The target was the viral thioredoxin NrdC.

Target sequence: MLEVYGFDPLELECKPCLNAKRLLDVRGVNYVFLPIAKISKTEEHKVNKADLTRRAKEHGVVVTSMPQVFADGEYIGGFEELKMWVDANA

Starting antibody Fv, numbered sequentially along each chain: VH: EVQLVQSGAEVKKPGSSVKVSCKASGGTFKNLLVSWVRQAPGQGLEWMGVIILRRRKKNYAQKFQGRVTITADESTSTAYMELSSLRSEDTAVYYCARLEEPYVSRFSWGQGTLVTVSS VL: NFMLTQPHSVSESPGKTVTISCTRSSGSISNDYMQWYQQRPGSAPTTVIYEGKKRSSGVPDRFSGSIDSSSNSASLTISGLKTEDEADYYCQSDDNSNYVAVFGGGTKLTVL

Predicted complex (target, then binder):
């Protein structure tokens, strides 16, 4: 089960976020998309941003870009790392 | 690299159904996202729907909801579009278009299938 | 969700430059999902530009794509126009969340 944190497409265009979703959809890999925004407008955005910040800190990661991907709770990285993970596991 | 070959032209009566096939050759269905697009004589391109086989996800244009069924068979690398309750306005060339790579927005197109609905 | 608007027709003389516009009605236009297709009479469409400005293999470099965020439009520019460029041209983008393809109405290019 993959967790993909990314910008909400209704709030901000994020090419790597959209490509991540398309890659996982086309390859049939199960995931949840966890939308965030630069300025959190909804409770969902606030919760997801807080969770990402906490989980990144637990892994020693400073979030500087989107998307950010976790596989079975383990941090795997951004879009380029996701591509490598999918090639190895799907 | 992947070539799409569609089934041959068909002539249909109003009220009947048509099922057009689109077979991919020279590749696999691993990255299967197939859209169906039609073009009436002298008209533009009109999107009908999409299938993402491995996601079991389909999405149809509202205009065709209830009349169109898009399916695929991974074992034969073939996608299908079935349009029911045909009318003369459904006379068109029907195209399949397949996503070439999952993270590159580039599609390969089939040669088209003329469906003529005559009253 | 959104529409793509193209001029119905454009014409220009051989050797000249033509630009075909594609304006998005709502939401921000993006290179990442803008395609341009060429369709000659009696033929299936073929991709000439994908992801806003990338040329398909075999497409001459006199074809170029661009985005103008201020007008929320994409453009296909064909320089050094040849009679073989006479065709219908369609822009296309996706609804990012649902894989819905949205086509422009098409532009008939005549080379006089």
């Amino acid at each position: 089960m993959l967790e993909v944190y990314g910008f909400d497409p209704l709030e901000l265009e994020c090419k790597p976020c959209l490509n991540a979703k398309r890659l996982l959809d086309v390859r049939g890999v199960n995931y949840v998309f966890l939308p965030i925004a630069k300025i959190s407008k909804t409770e969902e955005h606030k919760v997801n941003k807080a969770d990402l910040t906490r989980r990144a800190k637990e892994h020693g990661v400073v979030v500087t870009s989107m998307p950010q991907v976790f596989a079975d709770g383990e941090y795997i990285g951004g879009f380029e790392e996701l591509k490598m993970w999918v090639d190895a596991n799907a | 690299e992947v070539q799409l070959v569609q089934s041959g032209a068909e002539v249909k009566k109003p009220g009947s159904s048509v099922k057009v096939s689109c077979k991919a050759s020279g590749g696999t269905f691993k990255n299967l996202l197939v859209s169906w697009v039609r073009q009436a004589p002298g008209q533009g391109l009109e999107w009908m729907g999409v299938i993402i086989l491995r996601r079991r996800k389909k999405n149809y244009a509202q205009k065709f909801q209830g009349r169109v069924t898009i399916t695929a068979d991974e074992s034969t690398s073939t996608a299908y579009m079935e349009l029911s309750s045909l009318r003369s306005e459904d006379t068109a060339v029907y195209y399949c278009a397949r996503l070439e790579e999952p993270y590159v927005s580039r599609f390969s197109w089939g040669q088209g299938t003329l469906v003529t609905v005559s009253s | 969700n959104f529409m793509l608007t193209q001029p119905h027709s454009v014409s220009e003389s051989p050797g000249k430059t033509v630009t075909i516009s594609c304006t998005r009605s709502s939401g921000s236009i993006s290179n990442d999902y803008m395609q341009w297709y060429q369709q000659r009479p009696g033929s299936a469409p073929t991709t000439v530009i994908y992801e806003g400005k990338k040329r398909s293999s075999g497409v001459p470099d006199r074809f170029s794509g661009s985005i103008d965020s201020s007008s929320n439009s994409a453009s296909l520019t064909i320089s050094g126009l040849k009679t073989e460029d006479e065709a219908d041209y369609y822009c296309q983008s996706d609804d990012n969340s649902n894989y819905v393809a949205v086509f422009g109405g098409g532009t008939k290019l005549t080379v006089l």

All structures and binding outcomes here were computed predictions, not laboratory measurements.

Trial 1 combined heavy V104I with light S30W/N96F and ranked higher than the start, becoming the parent for further replacements. Heavy Ile104 gained a backbone hydrogen bond to target Arg22, which valine had only grazed. Light Trp30 traded a hydrogen bond to target Glu13 for packing, while light Phe96 kept the contact with target Leu18 and also reached Arg22. The larger side chains may have buried more surface, but their contributions could not be separated.

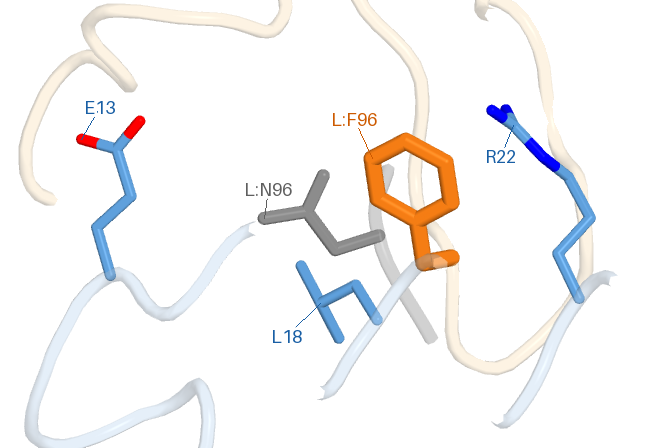
Light N96F is shown near target Glu13, Leu18 and Arg22, with the old side chain gray, the new orange and the target residues blue. The close-ups each come from a single predicted structure, whose polar contacts are dashed; only those that persist from model to model count as bonds in the text.

Trial 2, heavy L33V/R55Y with light W30Y, was predicted to bind far more weakly than the parent. No reliable complex emerged. In the parent, heavy Arg55 formed a salt bridge with target Asp25 and hydrogen bonds to the target backbone at Leu24 and Val29, a network that neutral tyrosine probably could not reproduce.

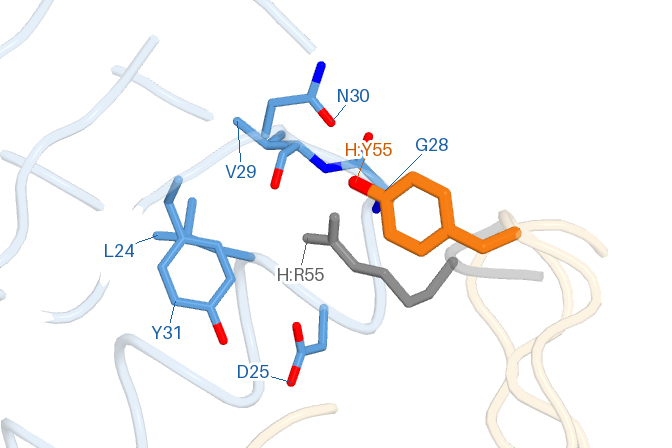
Heavy R55Y is overlaid on the parent's pose near target Leu24, Asp25, Val29 and Tyr31.

In trial 3, heavy R55K/E101T with light W30S ranked far lower. Lysine kept the charge of heavy Arg55 without its branched hydrogen-bonding group, and serine removed the ring lying against target Glu13. Either might have mattered, as might the replacement of heavy Glu101, but the variant could not be placed with confidence.

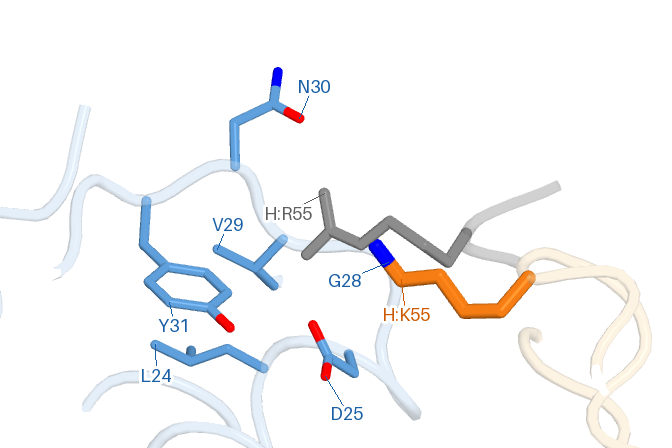
Heavy R55K is shown beside target Leu24, Asp25, Val29 and Tyr31.

Trial 4 introduced heavy R54K/I104N and light Y33V, giving a much poorer predicted binder. Its binding geometry was uncertain. Light Tyr33 had rested against target Lys15 and Leu18 and hydrogen-bonded to Asn19, so valine's shorter reach was one possible cause.

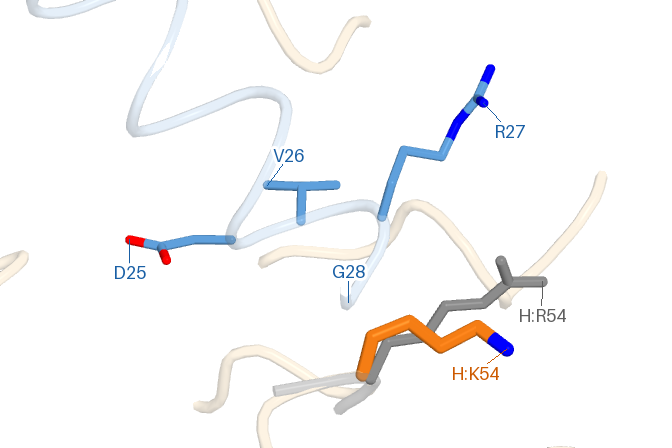
Heavy R54K appears with target Val26 and Arg27.

Heavy R54E/Y103R with light W30S, in trial 5, was expected to reduce affinity sharply. No dependable arrangement was found. Heavy Tyr103 had packed against target Asn19, Phe79 and Lys83, where arginine would have exchanged an aromatic ring for a positive charge near the lysine.

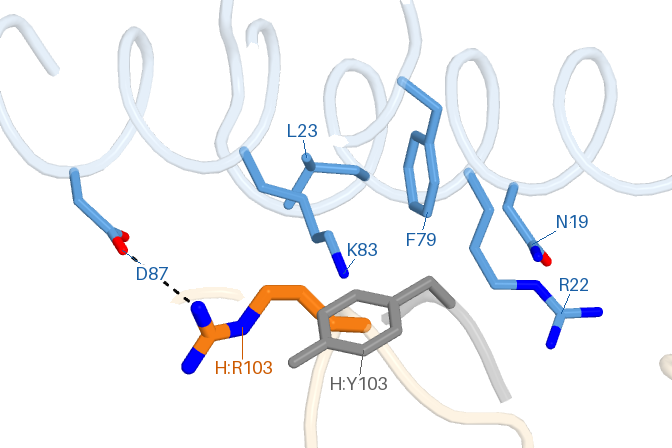
Heavy Y103R is shown near target Asn19, Phe79 and Lys83.

Trial 6 made heavy R55H alone and ranked lower. Histidine still touched target Asp25 but lost the salt bridge, the packing against target Tyr31 and the hydrogen bonds to the target backbone. The bond from heavy Ile104 to target Arg22 also disappeared. This suggested that the site needed arginine's length and charge, which the shorter, mostly neutral histidine lacked.

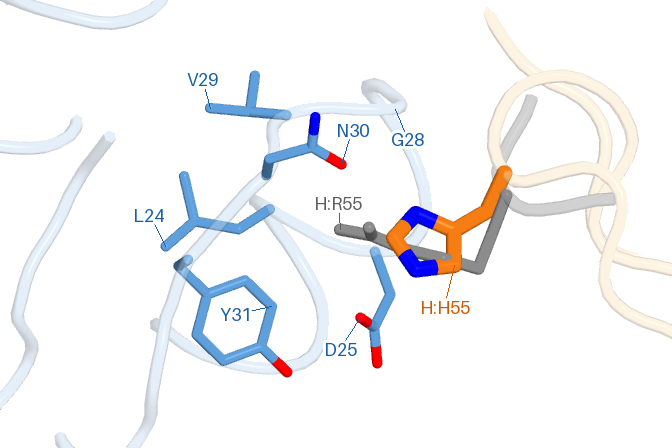
Heavy R55H appears beside target Leu24, Asp25, Val29 and Tyr31.

Trial 7, heavy N31W/I104E/S105D, was predicted to bind more tightly and became the parent. Where heavy Ser105 had hydrogen-bonded to target Arg22, aspartate formed salt bridges with both Arg22 and Lys15, a plausible benefit on this basic surface. Heavy Glu104 retained the backbone bond to target Arg22. Heavy Trp31 stayed against target Val26 but gave up asparagine's hydrogen bond to Arg27.

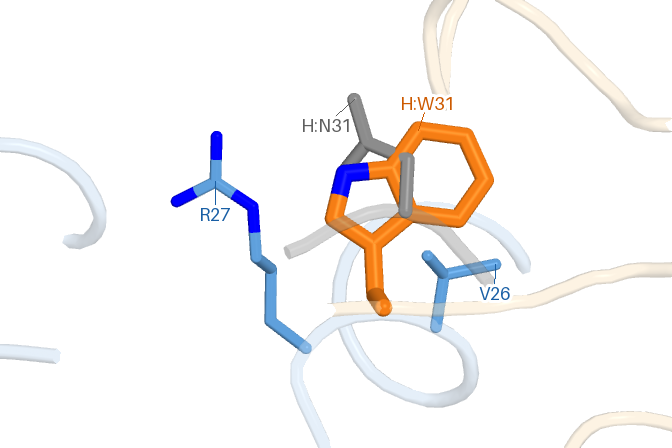
Heavy N31W is shown with target Val26 and Arg27.

In trial 8, heavy L99A gave a poorer predicted binder. Leucine had lain against target Arg22, whereas alanine made no persistent contact. The longer nonpolar side chain probably supported the arginine amid its polar partners.

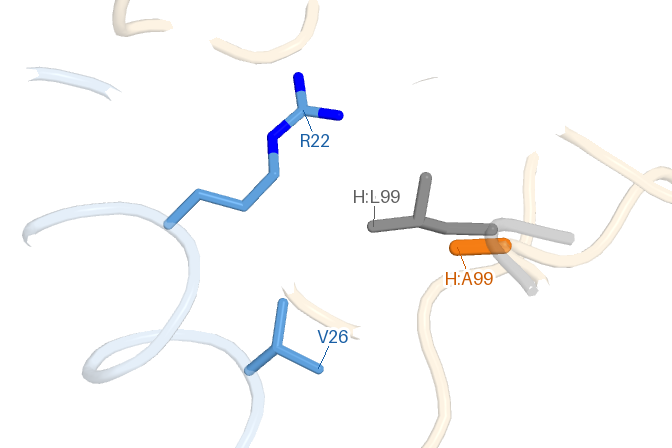
Heavy L99A appears near target Arg22 and Val26.

Trial 9, heavy W31N, ranked higher and was carried forward as the parent. The restored asparagine kept the packing against target Val26 and recovered the hydrogen bond to Arg27. Heavy Lys30 also returned to target Arg27, despite their like charges. Tryptophan had thus apparently been a cost in trial 7, outweighed by heavy I104E/S105D as a pair.

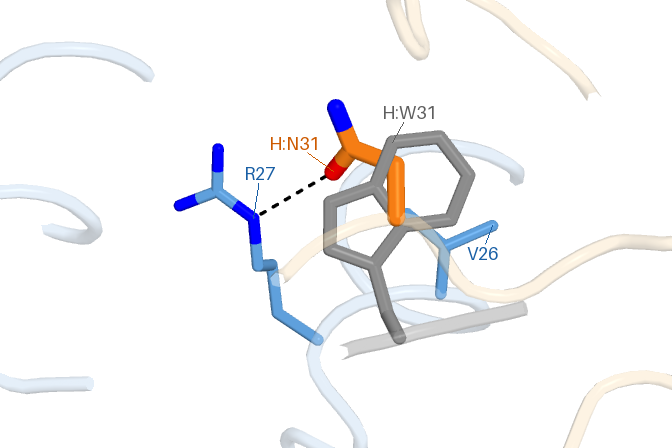
Heavy W31N is shown beside target Val26 and Arg27.

Light D32Y, in trial 10, was expected to reduce affinity greatly. Although close to the like-charged target Glu13, the aspartate had packed against target Lys15 and hydrogen-bonded to both through its backbone. Tyrosine merely brushed target Leu18, and heavy Glu104 lost its bond to target Arg22. The bulky ring may have displaced a closely fitted loop.

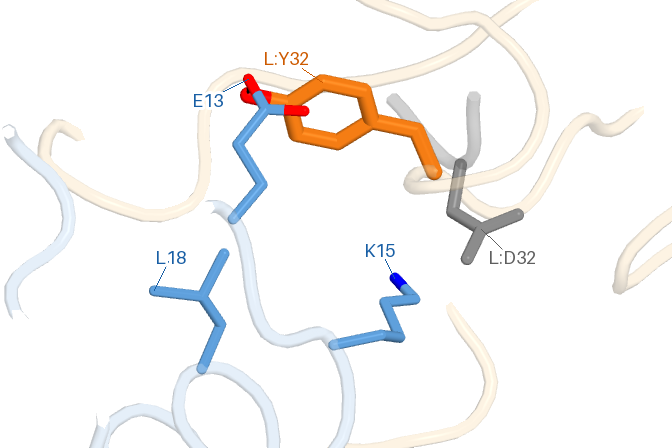
Light D32Y appears with target Glu13, Lys15 and Leu18.

Trial 11 tested heavy E101A, which ranked far lower. The glutamate had scarcely contacted target Arg22, yet the variant yielded no reliable complex. Direct contacts did not explain this, though a role in loop shape or charge balance was possible.

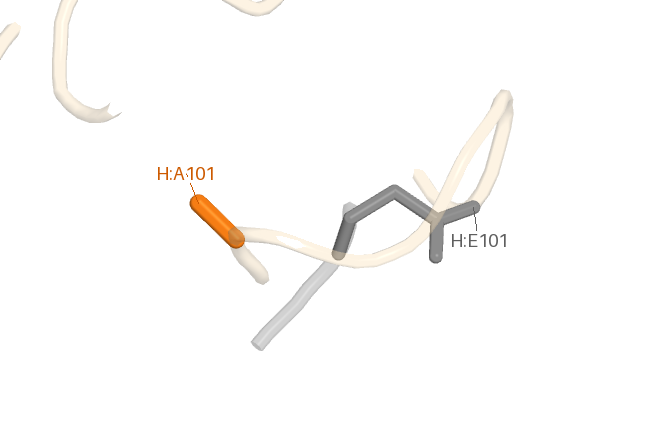
Heavy E101A is shown with no target residue close enough to draw.

With heavy R54S/R55Y/P102V, trial 12 was predicted to bind much more weakly. Heavy Tyr55 only skimmed target Asp25, Gly28 and Asn30, losing arginine's polar network. Heavy Ser54 exchanged packing against target Arg27 for a hydrogen bond to the Val26 backbone, and heavy Val102 lost proline's contact with target Val26. The loss at heavy position 55 echoed trial 6, but all three replacements could have contributed.

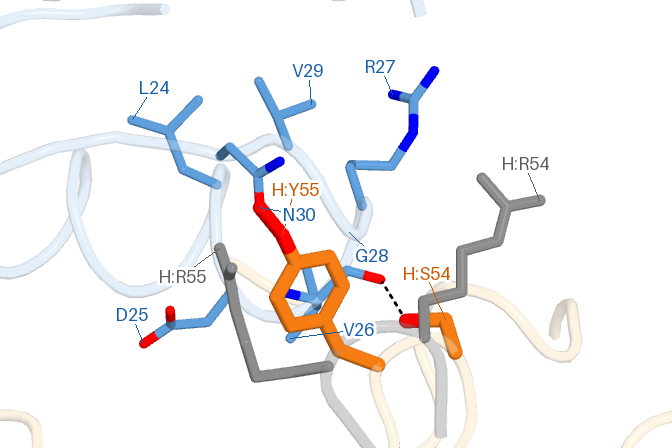
Heavy R54S/R55Y is shown along target Leu24 through Asn30.

Trial 13 joined heavy R55Y to light Y33E/F96W and produced a far poorer predicted binder. Its contacts could not be assigned confidently. Besides removing heavy Arg55, it altered the light-chain rings covering target Leu18, and glutamate seemed ill suited to that nonpolar side chain.

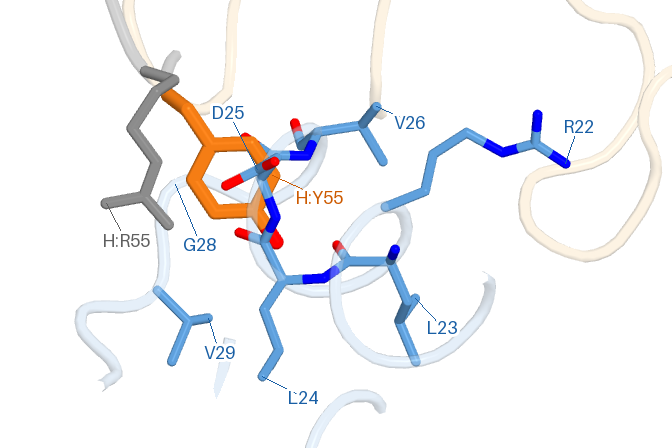
Heavy R55Y is overlaid on the parent's pose near target Leu24, Asp25 and Val29.

In trial 14, heavy Y103R alone ranked far lower. No trustworthy placement emerged, as in trial 5, showing that this replacement was sufficient for a large predicted loss. Lost aromatic packing against target Phe79 and repulsion from target Lys83 were plausible reasons.

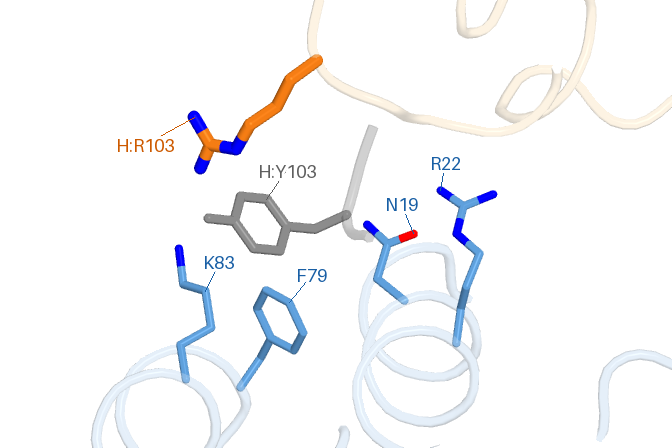
Heavy Y103R is overlaid on the parent's pose beside target Asn19, Arg22, Phe79 and Lys83.

Trial 15, light Y33F, ranked about the same, and the parent was retained. Phenylalanine lay against target Glu13, Lys15 and Leu18 just as tyrosine had, suggesting that the ring did the work and the hydroxyl was dispensable.

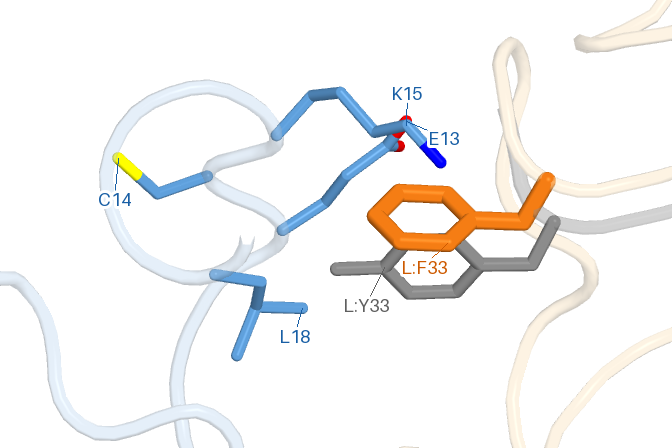
Light Y33F appears near target Glu13, Lys15 and Leu18.

Trial 16 paired heavy Y103F with light D32L/Y99F and was expected to reduce affinity severely. Heavy Phe103 contacted target Leu23 instead of Asn19, Phe79 and Lys83. Light Leu32 made no lasting contact, and light Phe99 lost tyrosine's hydrogen bond to target Asp25 and its packing against Arg22. The removed polar groups may have held the interface in register, though none was isolated here.

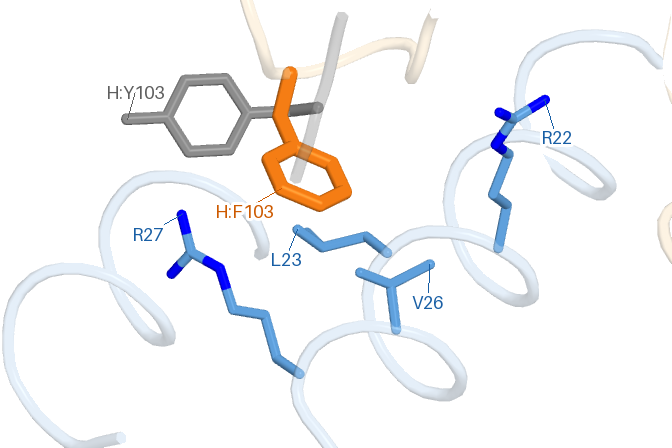
Heavy Y103F is shown near target Arg22, Leu23, Val26 and Arg27, with the parent overlaid on the variant's pose.

The best design came from trial 9 and ranked far higher than the start, with a moderately confident predicted interface. It carried heavy V104E/S105D and light S30W/N96F.

Final sequence: VH: EVQLVQSGAEVKKPGSSVKVSCKASGGTFKNLLVSWVRQAPGQGLEWMGVIILRRRKKNYAQKFQGRVTITADESTSTAYMELSSLRSEDTAVYYCARLEEPYEDRFSWGQGTLVTVSS VL: NFMLTQPHSVSESPGKTVTISCTRSSGSIWNDYMQWYQQRPGSAPTTVIYEGKKRSSGVPDRFSGSIDSSSNSASLTISGLKTEDEADYYCQSDDFSNYVAVFGGGTKLTVL

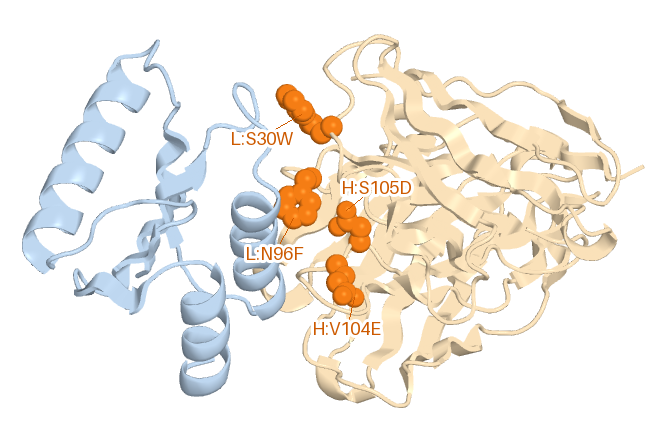
The whole final complex is shown with the target pale blue, the binder pale orange and side chains differing from the start as orange spheres.

Overall, the predictions favored a binder that matched the charges along the target's helical stretch from Lys15 to Arg27. Heavy Arg55 engaged target Asp25 and the nearby backbone, while light Tyr99 also hydrogen-bonded to that aspartate. Acidic residues at heavy 104 and 105 were favored together, with Asp105 bridging target Lys15 and Arg22. Heavy Leu99 and Pro102 supplied close packing, and asparagine was preferred to tryptophan at heavy 31, beside target Arg27. Aromatic rings covered the flanks: heavy Tyr103 at target Phe79, light Trp30 at target Glu13, and light Phe96 with either tyrosine or phenylalanine at light 33 over target Leu18.

The predictions disfavored replacing heavy Arg55, trimming heavy Leu99 to alanine, putting arginine at heavy 103 or adding bulk at light Asp32. They also favored keeping heavy Glu101, whose importance was not apparent from its contacts.